User: The target is a bacterial transcription regulator, a PadR N-terminal domain-containing protein.

Target sequence: MTQSQLDKIRLELRRGVLVLAVLASLKEAHYGYSLRKQLNDNGIEIDEGTLYPLIRRLAEQGLLDSEWQQGEGRERRYYQLSASGHSLLGQLTDEWQQLNGALSNLLGVKPEETA

Starting minibinder sequence: SSALRELMRRMREDGEEELLREFREALELKRRTGGRFSEEEEEDFYDALYNAMERYEEFSEAILRLVQ

This is the structural model for those sequences.
């Protein structure tokens, strides 16, 4: 198996969590660079070529609100969850927890203790 | 590229002088550094690209090629 084939399989796994990670981050308002930085700082590496189209699709689906704000020396487009976005985040969080439990059973490990 | 030249022509026609300046600076920054940015340079670069894409969505594919 080549490294490229391994990378494709890894990408399939990561795609399943990326939407959830973006929605979770946008509980607070972010502009493009600050969102990427927050994702990277939390161990979710993503490039702008992947992140921007995702932001646009979520916004087009009504899941994000956005506005231009005058920041420190420049104007930026800020995004945050809409009401529908918050609802979807809750549903995806529940589904993630169910998947985590199912995967733990298949892998033979215990689920993380509920906080 | 011809798409990016058209984008900048559109910015000029639309009176988006500050956006045009920022975008040109981002292109020069990438040319000068080869995409190896300091943290401050990286923020400036991506801010300019995001702002261009937000106002000129039809050019997003061409703009995103700058980060590929």
């Amino acid at each position: 198996m080549t490294q490229s084939q391994l990378d494709k399989i890894r990408l399939e796994l990561r795609r399943g969590v990326l939407v959830l990670a973006v929605l979770a981050s946008l509980k607070e308002a972010h502009y493009g660079y600050s969102l990427r930085k927050q994702l990277n700082d939390n161990g979710i590496e993503i490039d702008e070529g992947t992140l921007y189209p995702l932001i646009r699709r979520l916004a087009e689906q009504g899941l994000l609100d956005s506005e231009w704000q005058q920041g420190e020396g420049r104007e930026r487009r800020y995004y945050q969850l809409s009401a529908s976005g918050h609802s979807l985040l809750g549903q995806l969080t529940d589904e993630w927890q169910q998947l985590n439990g199912a995967l733990s059973n298949l892998l033979g490990v215990k689920p993380e203790e509920t906080a | 590229s011809s798409a990016l030249r058209e984008l900048m022509r559109r910015m000029r026609e639309d009176g988006e002088e500050e956006l045009l300046r920022e975008f040109r600076e981002a292109l020069e920054l990438k040319r000068r550094t080869g995409g190896r940015f300091s943290e401050e340079e990286e923020e400036d670069f991506y801010d300019a690209l995001y702002n261009a894409m937000e106002r000129y969505e039809e050019f997003s594919e061409a703009i995103l090629r700058l980060v590929q």

All structures and binding effects here are computed estimates, untested by experiment.

In the binder's third helix, E54 touches target Y52, W68 and R77, pairs with R56 and hydrogen-bonds to Y79. L64, in its fourth, rests on target P53. Which direction does predicted binding move with E54P/L64N?

Reply: Sharply downward, so the starting design remains the reference. The candidate has no reliable modeled placement. Proline probably disrupts the helix and removes a well-connected side chain, though L64N may contribute.

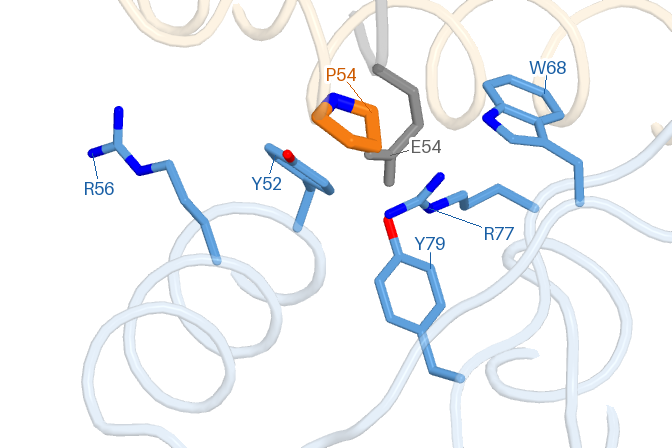
E54P beside target Y52, R56, W68, R77 and Y79, with the old side chain gray, the new orange and target residues blue. Dashes in these pictures mark polar contacts in a single prediction; only those that persist from model to model count as bonds in the text.

User: Binder R55, in helix 3, lies against target W68 and pairs with E75. If R55Q/L64V were made, would binding suffer?

Reply: Yes, it is predicted to suffer, and the reference stays. V64 contacts target E48 and G49, while Q55 finds no lasting partner. Losing the charge that matches target E75 is a plausible cause, but neither mutation is isolated.

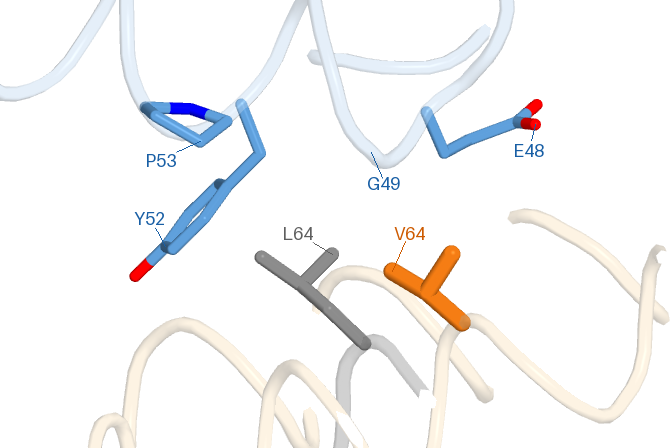
L64V with target E48, G49, Y52 and P53.

User: Binder Y50, midway along helix 3, sits against target G32, E48 and Y52, hydrogen-bonding to E48. Does Y50W/R55K leave binding unchanged?

Reply: No, predicted binding goes up, and this candidate becomes the reference. W50 gives up the hydrogen bond but additionally reaches target L51 and I55. K55 keeps arginine's contacts, and binder E54 gains a salt bridge to target R77. The larger ring probably fills a hydrophobic pocket better, although the mutations share the credit.

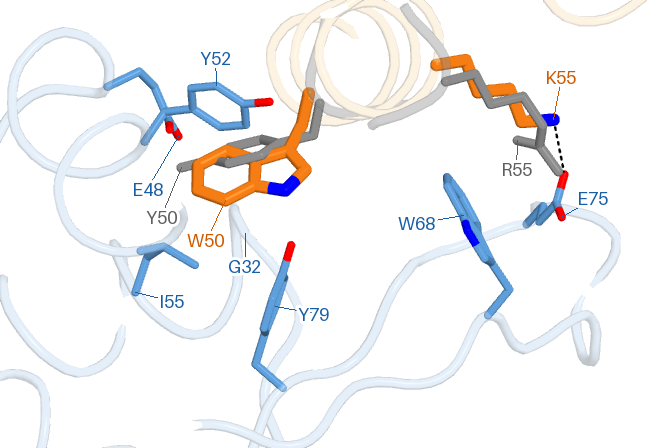
Y50W/R55K with target G32, E48, Y52, I55, W68, E75 and Y79.

User: Binder E18, in helix 2, grazes target G73. E42, in helix 3, packs and hydrogen-bonds with target Y33 and pairs with R36. Would the binder bind better or worse after E18K/E42D?

Reply: Neither, it is expected to be similar, so the reference stands. K18 hydrogen-bonds to the backbone of target G73, and the shorter D42 keeps only the R36 salt bridge. These changes may be minor, or may cancel.

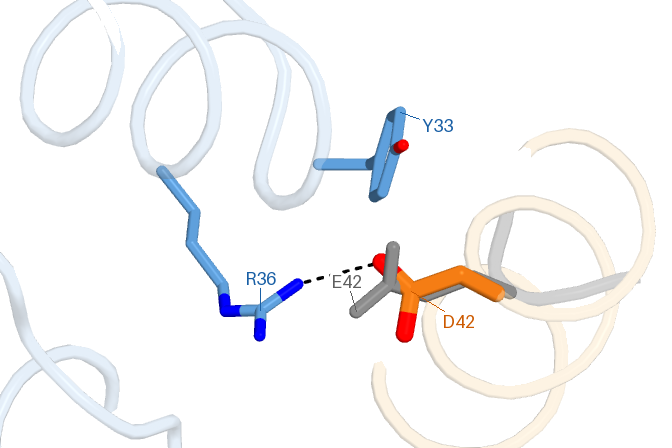
E42D with target Y33 and R36.

User: Binder W50 nestles among target G32, E48, L51, Y52 and I55. Could you help me understand how W50I affects recognition?

Reply: Predicted recognition suffers badly, and the mutation is dropped. No dependable binding arrangement emerges. Hydrophobicity alone seems insufficient: isoleucine lacks the reach and broad face of an aromatic ring.

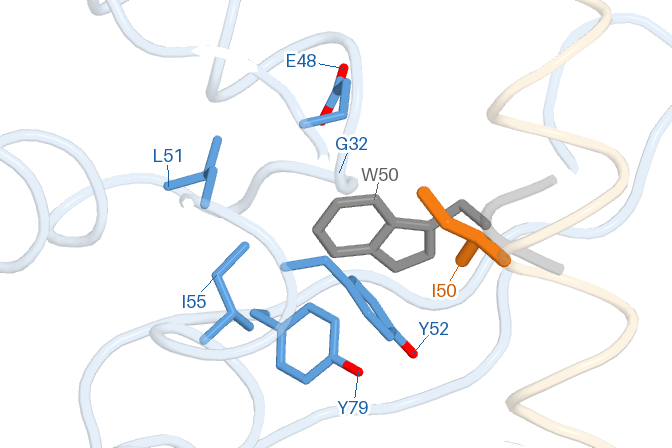
W50I with target G32, E48, L51, Y52, I55 and Y79.

User: In the reference, binder L64 lies on target E48 and G49, and E42 still engages Y33 and R36. True or false: E42Q/L64R strengthens binding.

Reply: False; modeled binding gets weaker, and the reference holds. Q42 only brushes its former partners. R64 contacts target G49 and P53 and hydrogen-bonds to the G49 backbone. The lost salt bridge or the new charge on a leucine's packing site could be responsible.

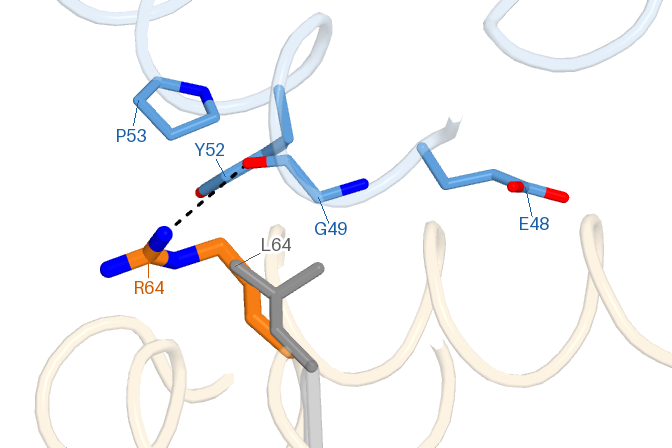
L64R with target E48, G49, Y52 and P53.

User: Binder E43, in helix 3, hydrogen-bonds to target Y31, touches Y33 and pairs with R76. E54 now pairs with both target R56 and R77. Which way does binding move with E43W/E54Y?

Reply: Steeply downward in the prediction, so neither is kept. W43 retains only target Y33. Y54 contacts target W68 and hydrogen-bonds to R77, but loses the salt bridges and the Y79 bond. Binder E39 and D47 also lose salt bridges. Bulky neutral rings probably suit this arginine-rich surface poorly.

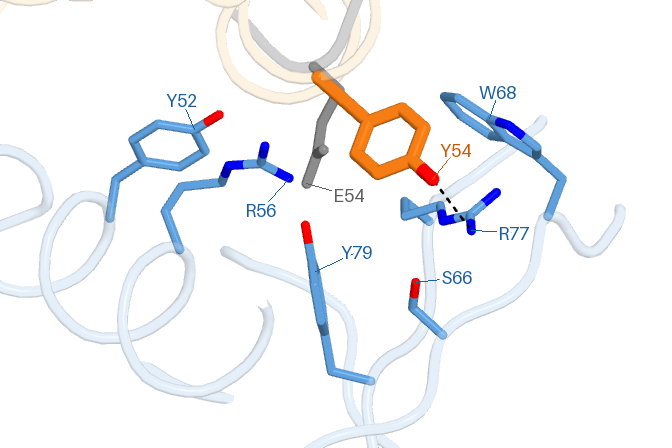
E54Y with target Y52, R56, W68, R77 and Y79.

User: Next along the helix, binder D44 forms a salt bridge with target R74. Would E43W/D44W hurt binding?

Reply: Yes, predicted binding falls, and the reference is unchanged. The tryptophans lie against target Y33 and R74, but both acids' salt bridges vanish, and binder E39 and E42 lose contacts too. The packing apparently cannot replace those polar interactions.

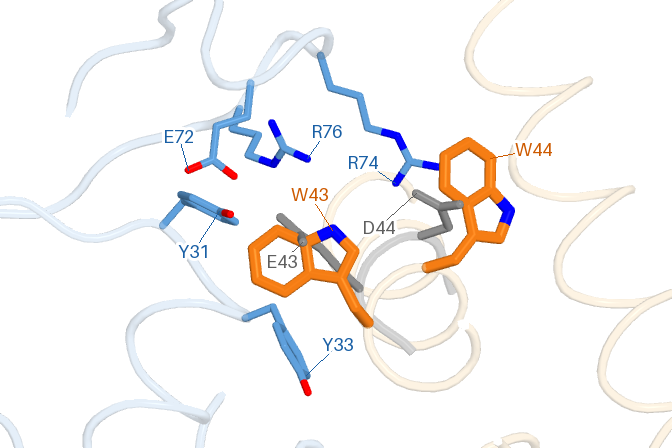
E43W/D44W with target Y31, Y33, R74 and R76.

User: Does D44E alone, at that same contact with target R74, leave binding unchanged?

Reply: Yes, essentially unchanged in the model, so D44 stays. The longer E44 hardly meets target R74, suggesting that this salt bridge is dispensable.

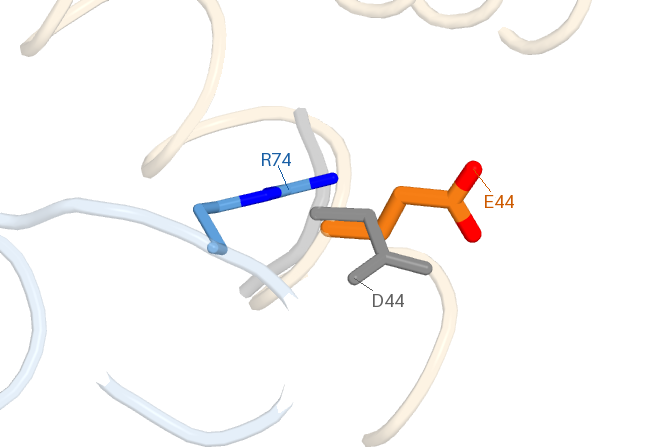
D44E with target R74.

User: Binder Y46, in helix 3, leans on target Y33, R36 and E48. Is binding better or worse after Y46I?

Reply: Better, by prediction, making this the new reference. I46 keeps target Y33 and E48 but leaves R36, and binder E42 loses its hydrogen bond to Y33. The contacts do not explain the gain; perhaps a compact side chain fits more comfortably.

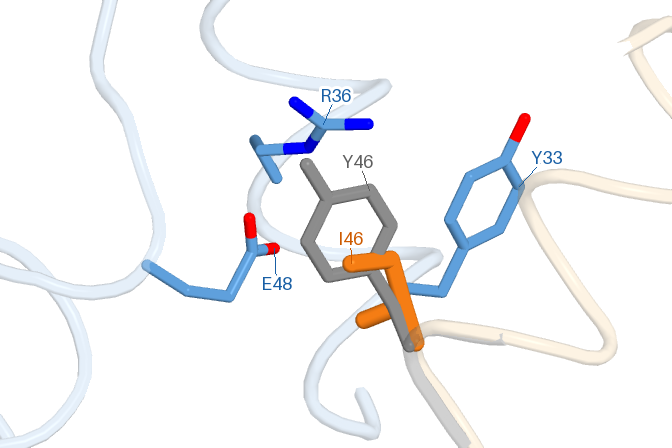
Y46I with target Y33, R36 and E48.

User: Binder E43 still engages target Y31, Y33 and R76, while V67, in helix 4, skims target E48. I wonder how E43K/V67S affects recognition.

Reply: Computed recognition looks essentially the same, and the reference stays. S67 remains marginal. K43 keeps target Y33 but puts positive charge near R76, and binder D44 loses its salt bridge. An acid at 43 therefore seems optional.

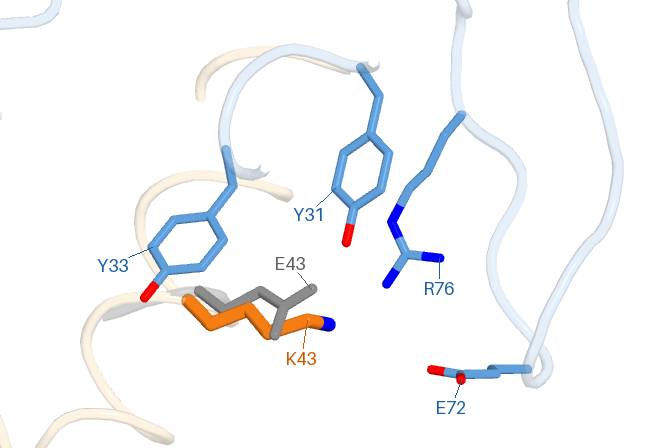
E43K with target Y31, Y33 and R76.

User: Binder R24, in helix 2, has no lasting target contact. E57, in the loop after helix 3, pairs with target R56 but lies near target E60. True or false: R24Q/E57P strengthens binding.

Reply: False; predicted binding barely moves, and neither is adopted. Q24 stays uninvolved, and P57 rests on target R56. Binder W50 gains a hydrogen bond to target Y79, while E54 loses its R77 salt bridge. Relief from repulsion may offset the lost pairings.

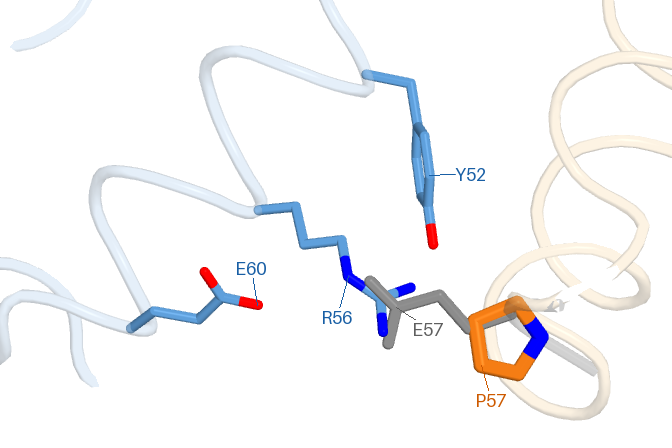
E57P with target Y52, R56 and E60.

User: Binder M53, late in helix 3, lies against target Y52 and makes a backbone hydrogen bond to it. In which direction does E43D/M53L, which also shortens the acid facing target R76, take binding?

Reply: Far downward in the model, so the reference remains. D43 trades target Y31 and R76 for a hydrogen bond to Y33. L53 touches target Y52 without the backbone bond, and other contacts rearrange. Since 43 tolerates lysine, branched leucine may be unseating the helix, but that is not isolated.

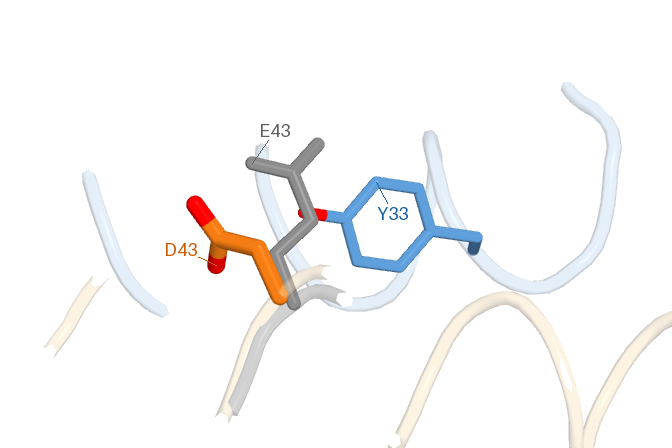
E43D with target Y33, the old binder overlaid on the new pose.

User: With binder W50 in its pocket and E57 beside target R56, would W50V/E57F make binding suffer?

Reply: Yes, severely, according to the prediction, and both are discarded. V50 reaches only target Y52, and F57 lies on Y52 and R56. Binder R12 and E16 end up near like charges on the target. As with isoleucine, an underfilled pocket is the likely problem.

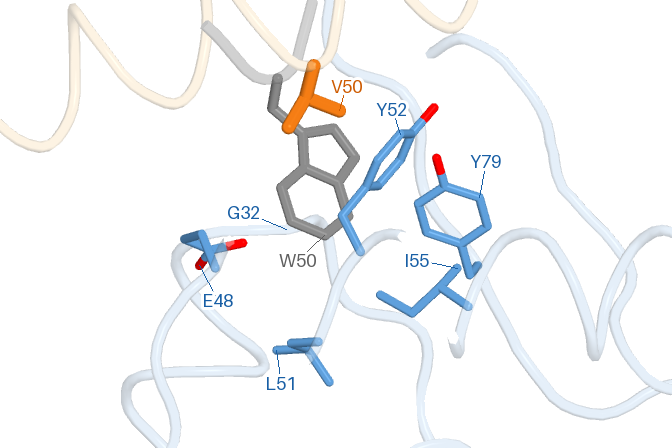
W50V with target G32, E48, L51, Y52, I55 and Y79.

User: Binder E42 now touches target Y33 and pairs with R36. Does E42L leave binding as it is?

Reply: Yes, it is expected to, so E42 stays. L42 keeps target Y33, and binder I46 picks up R36. The salt bridge appears replaceable, at least when packing remains.

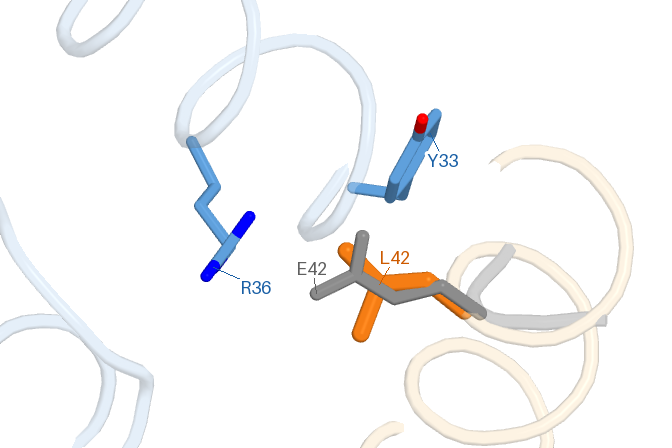
E42L with target Y33 and R36.

User: Binder S60, in helix 4, just grazes target Y52. Better or worse after S60A?

Reply: Neither; modeled binding is similar, and the reference stands. A60 grazes the same target ring, so the hydroxyl probably adds little.

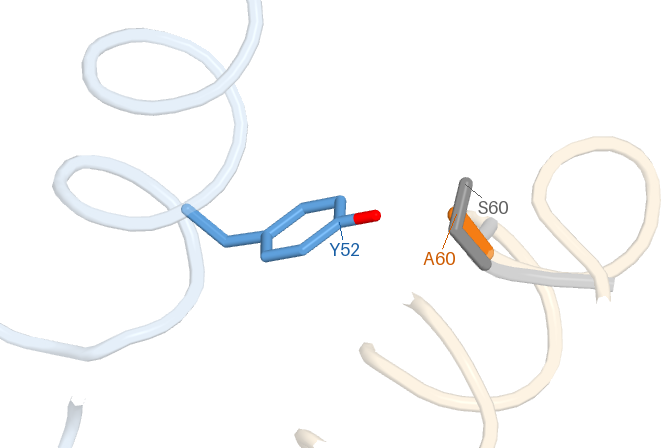
S60A with target Y52.

User: Binder E22, in helix 2, brushes target G73 and R74, and E57 still sits near target R56 and E60. What does E22D/E57N do to recognition?

Reply: Predicted recognition improves, and this becomes the reference. D22 pairs with target R74, while N57 hydrogen-bonds to target Y52 and R56. W50 and E54 shift contacts as they do in the P57 candidate, so that shift alone seems insufficient. The new salt bridge could help, as could an amide that bonds without repelling target E60.

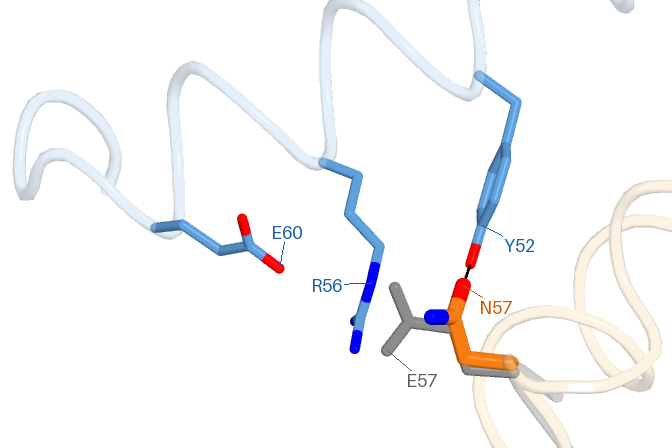
E57N with target Y52, R56 and E60.

User: Binder N51, in helix 3, touches target W68 and hydrogen-bonds to the E75 backbone; E42 retains Y33 and R36. True or false: E42N/N51Q strengthens binding.

Reply: False; predicted binding gets much weaker, and the reference is kept. N42 scarcely reaches target Y33. Q51 keeps the backbone bond but loses target W68, and binder W50 loses target Y79. The longer amide may displace the helix, though N42 also gives up both packing and charge.

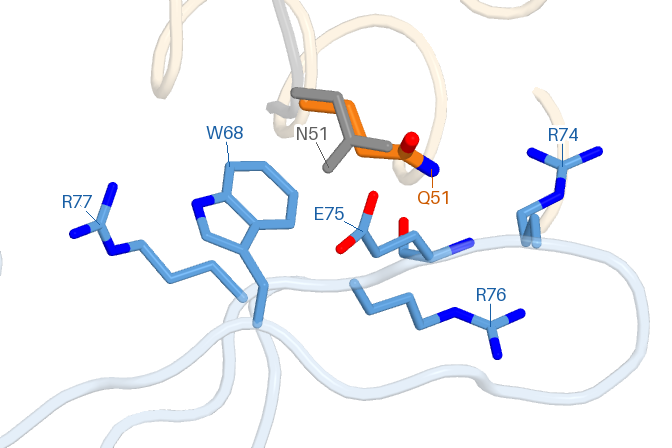
N51Q with target W68, R74, E75, R76 and R77.

User: Which design is best overall, and what does this target want?

Reply: The best carries E22D/Y46I/Y50W/R55K/E57N. It is predicted to bind far better than the start, with a confidently modeled interface.

Final sequence: SSALRELMRRMREDGEEELLRDFREALELKRRTGGRFSEEEEEDFIDALWNAMEKYNEFSEAILRLVQ

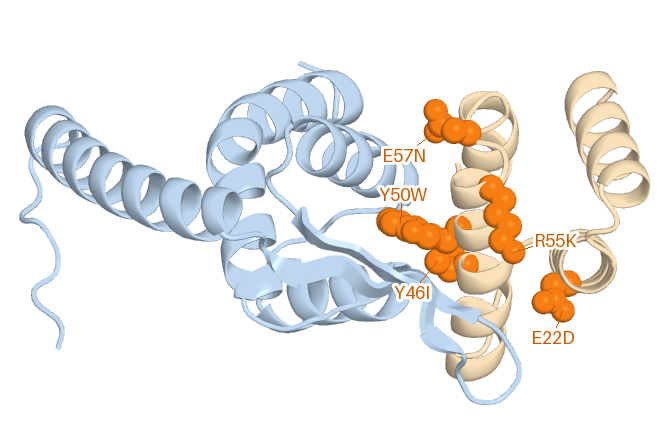
The final complex, with the target pale blue, the binder pale orange and side chains differing from the start as orange spheres.

The predictions favor an interface carried by binder helix 3. Position 50 wants a large aromatic, preferably tryptophan, among target G32, E48, L51, Y52, I55 and Y79. Position 46 prefers isoleucine to tyrosine against target Y33 and E48.

On evidence from paired mutations, the predictions also favor keeping binder N51 against target W68, M53 against Y52, E54 beside R77 and Y79, and a positive charge at 55 for E75. They likewise support asparagine at 57 near target R56, aspartate at 22 for R74, and leucine at 64. Binder D47 pairs with target R74 and R76 but is never varied. Binder positions 42, 43, 44 and 60 accept some substitutions.

The modeled results argue against small branched residues at 50, proline or tyrosine at 54, and exchanging several target-facing acids for bulky rings.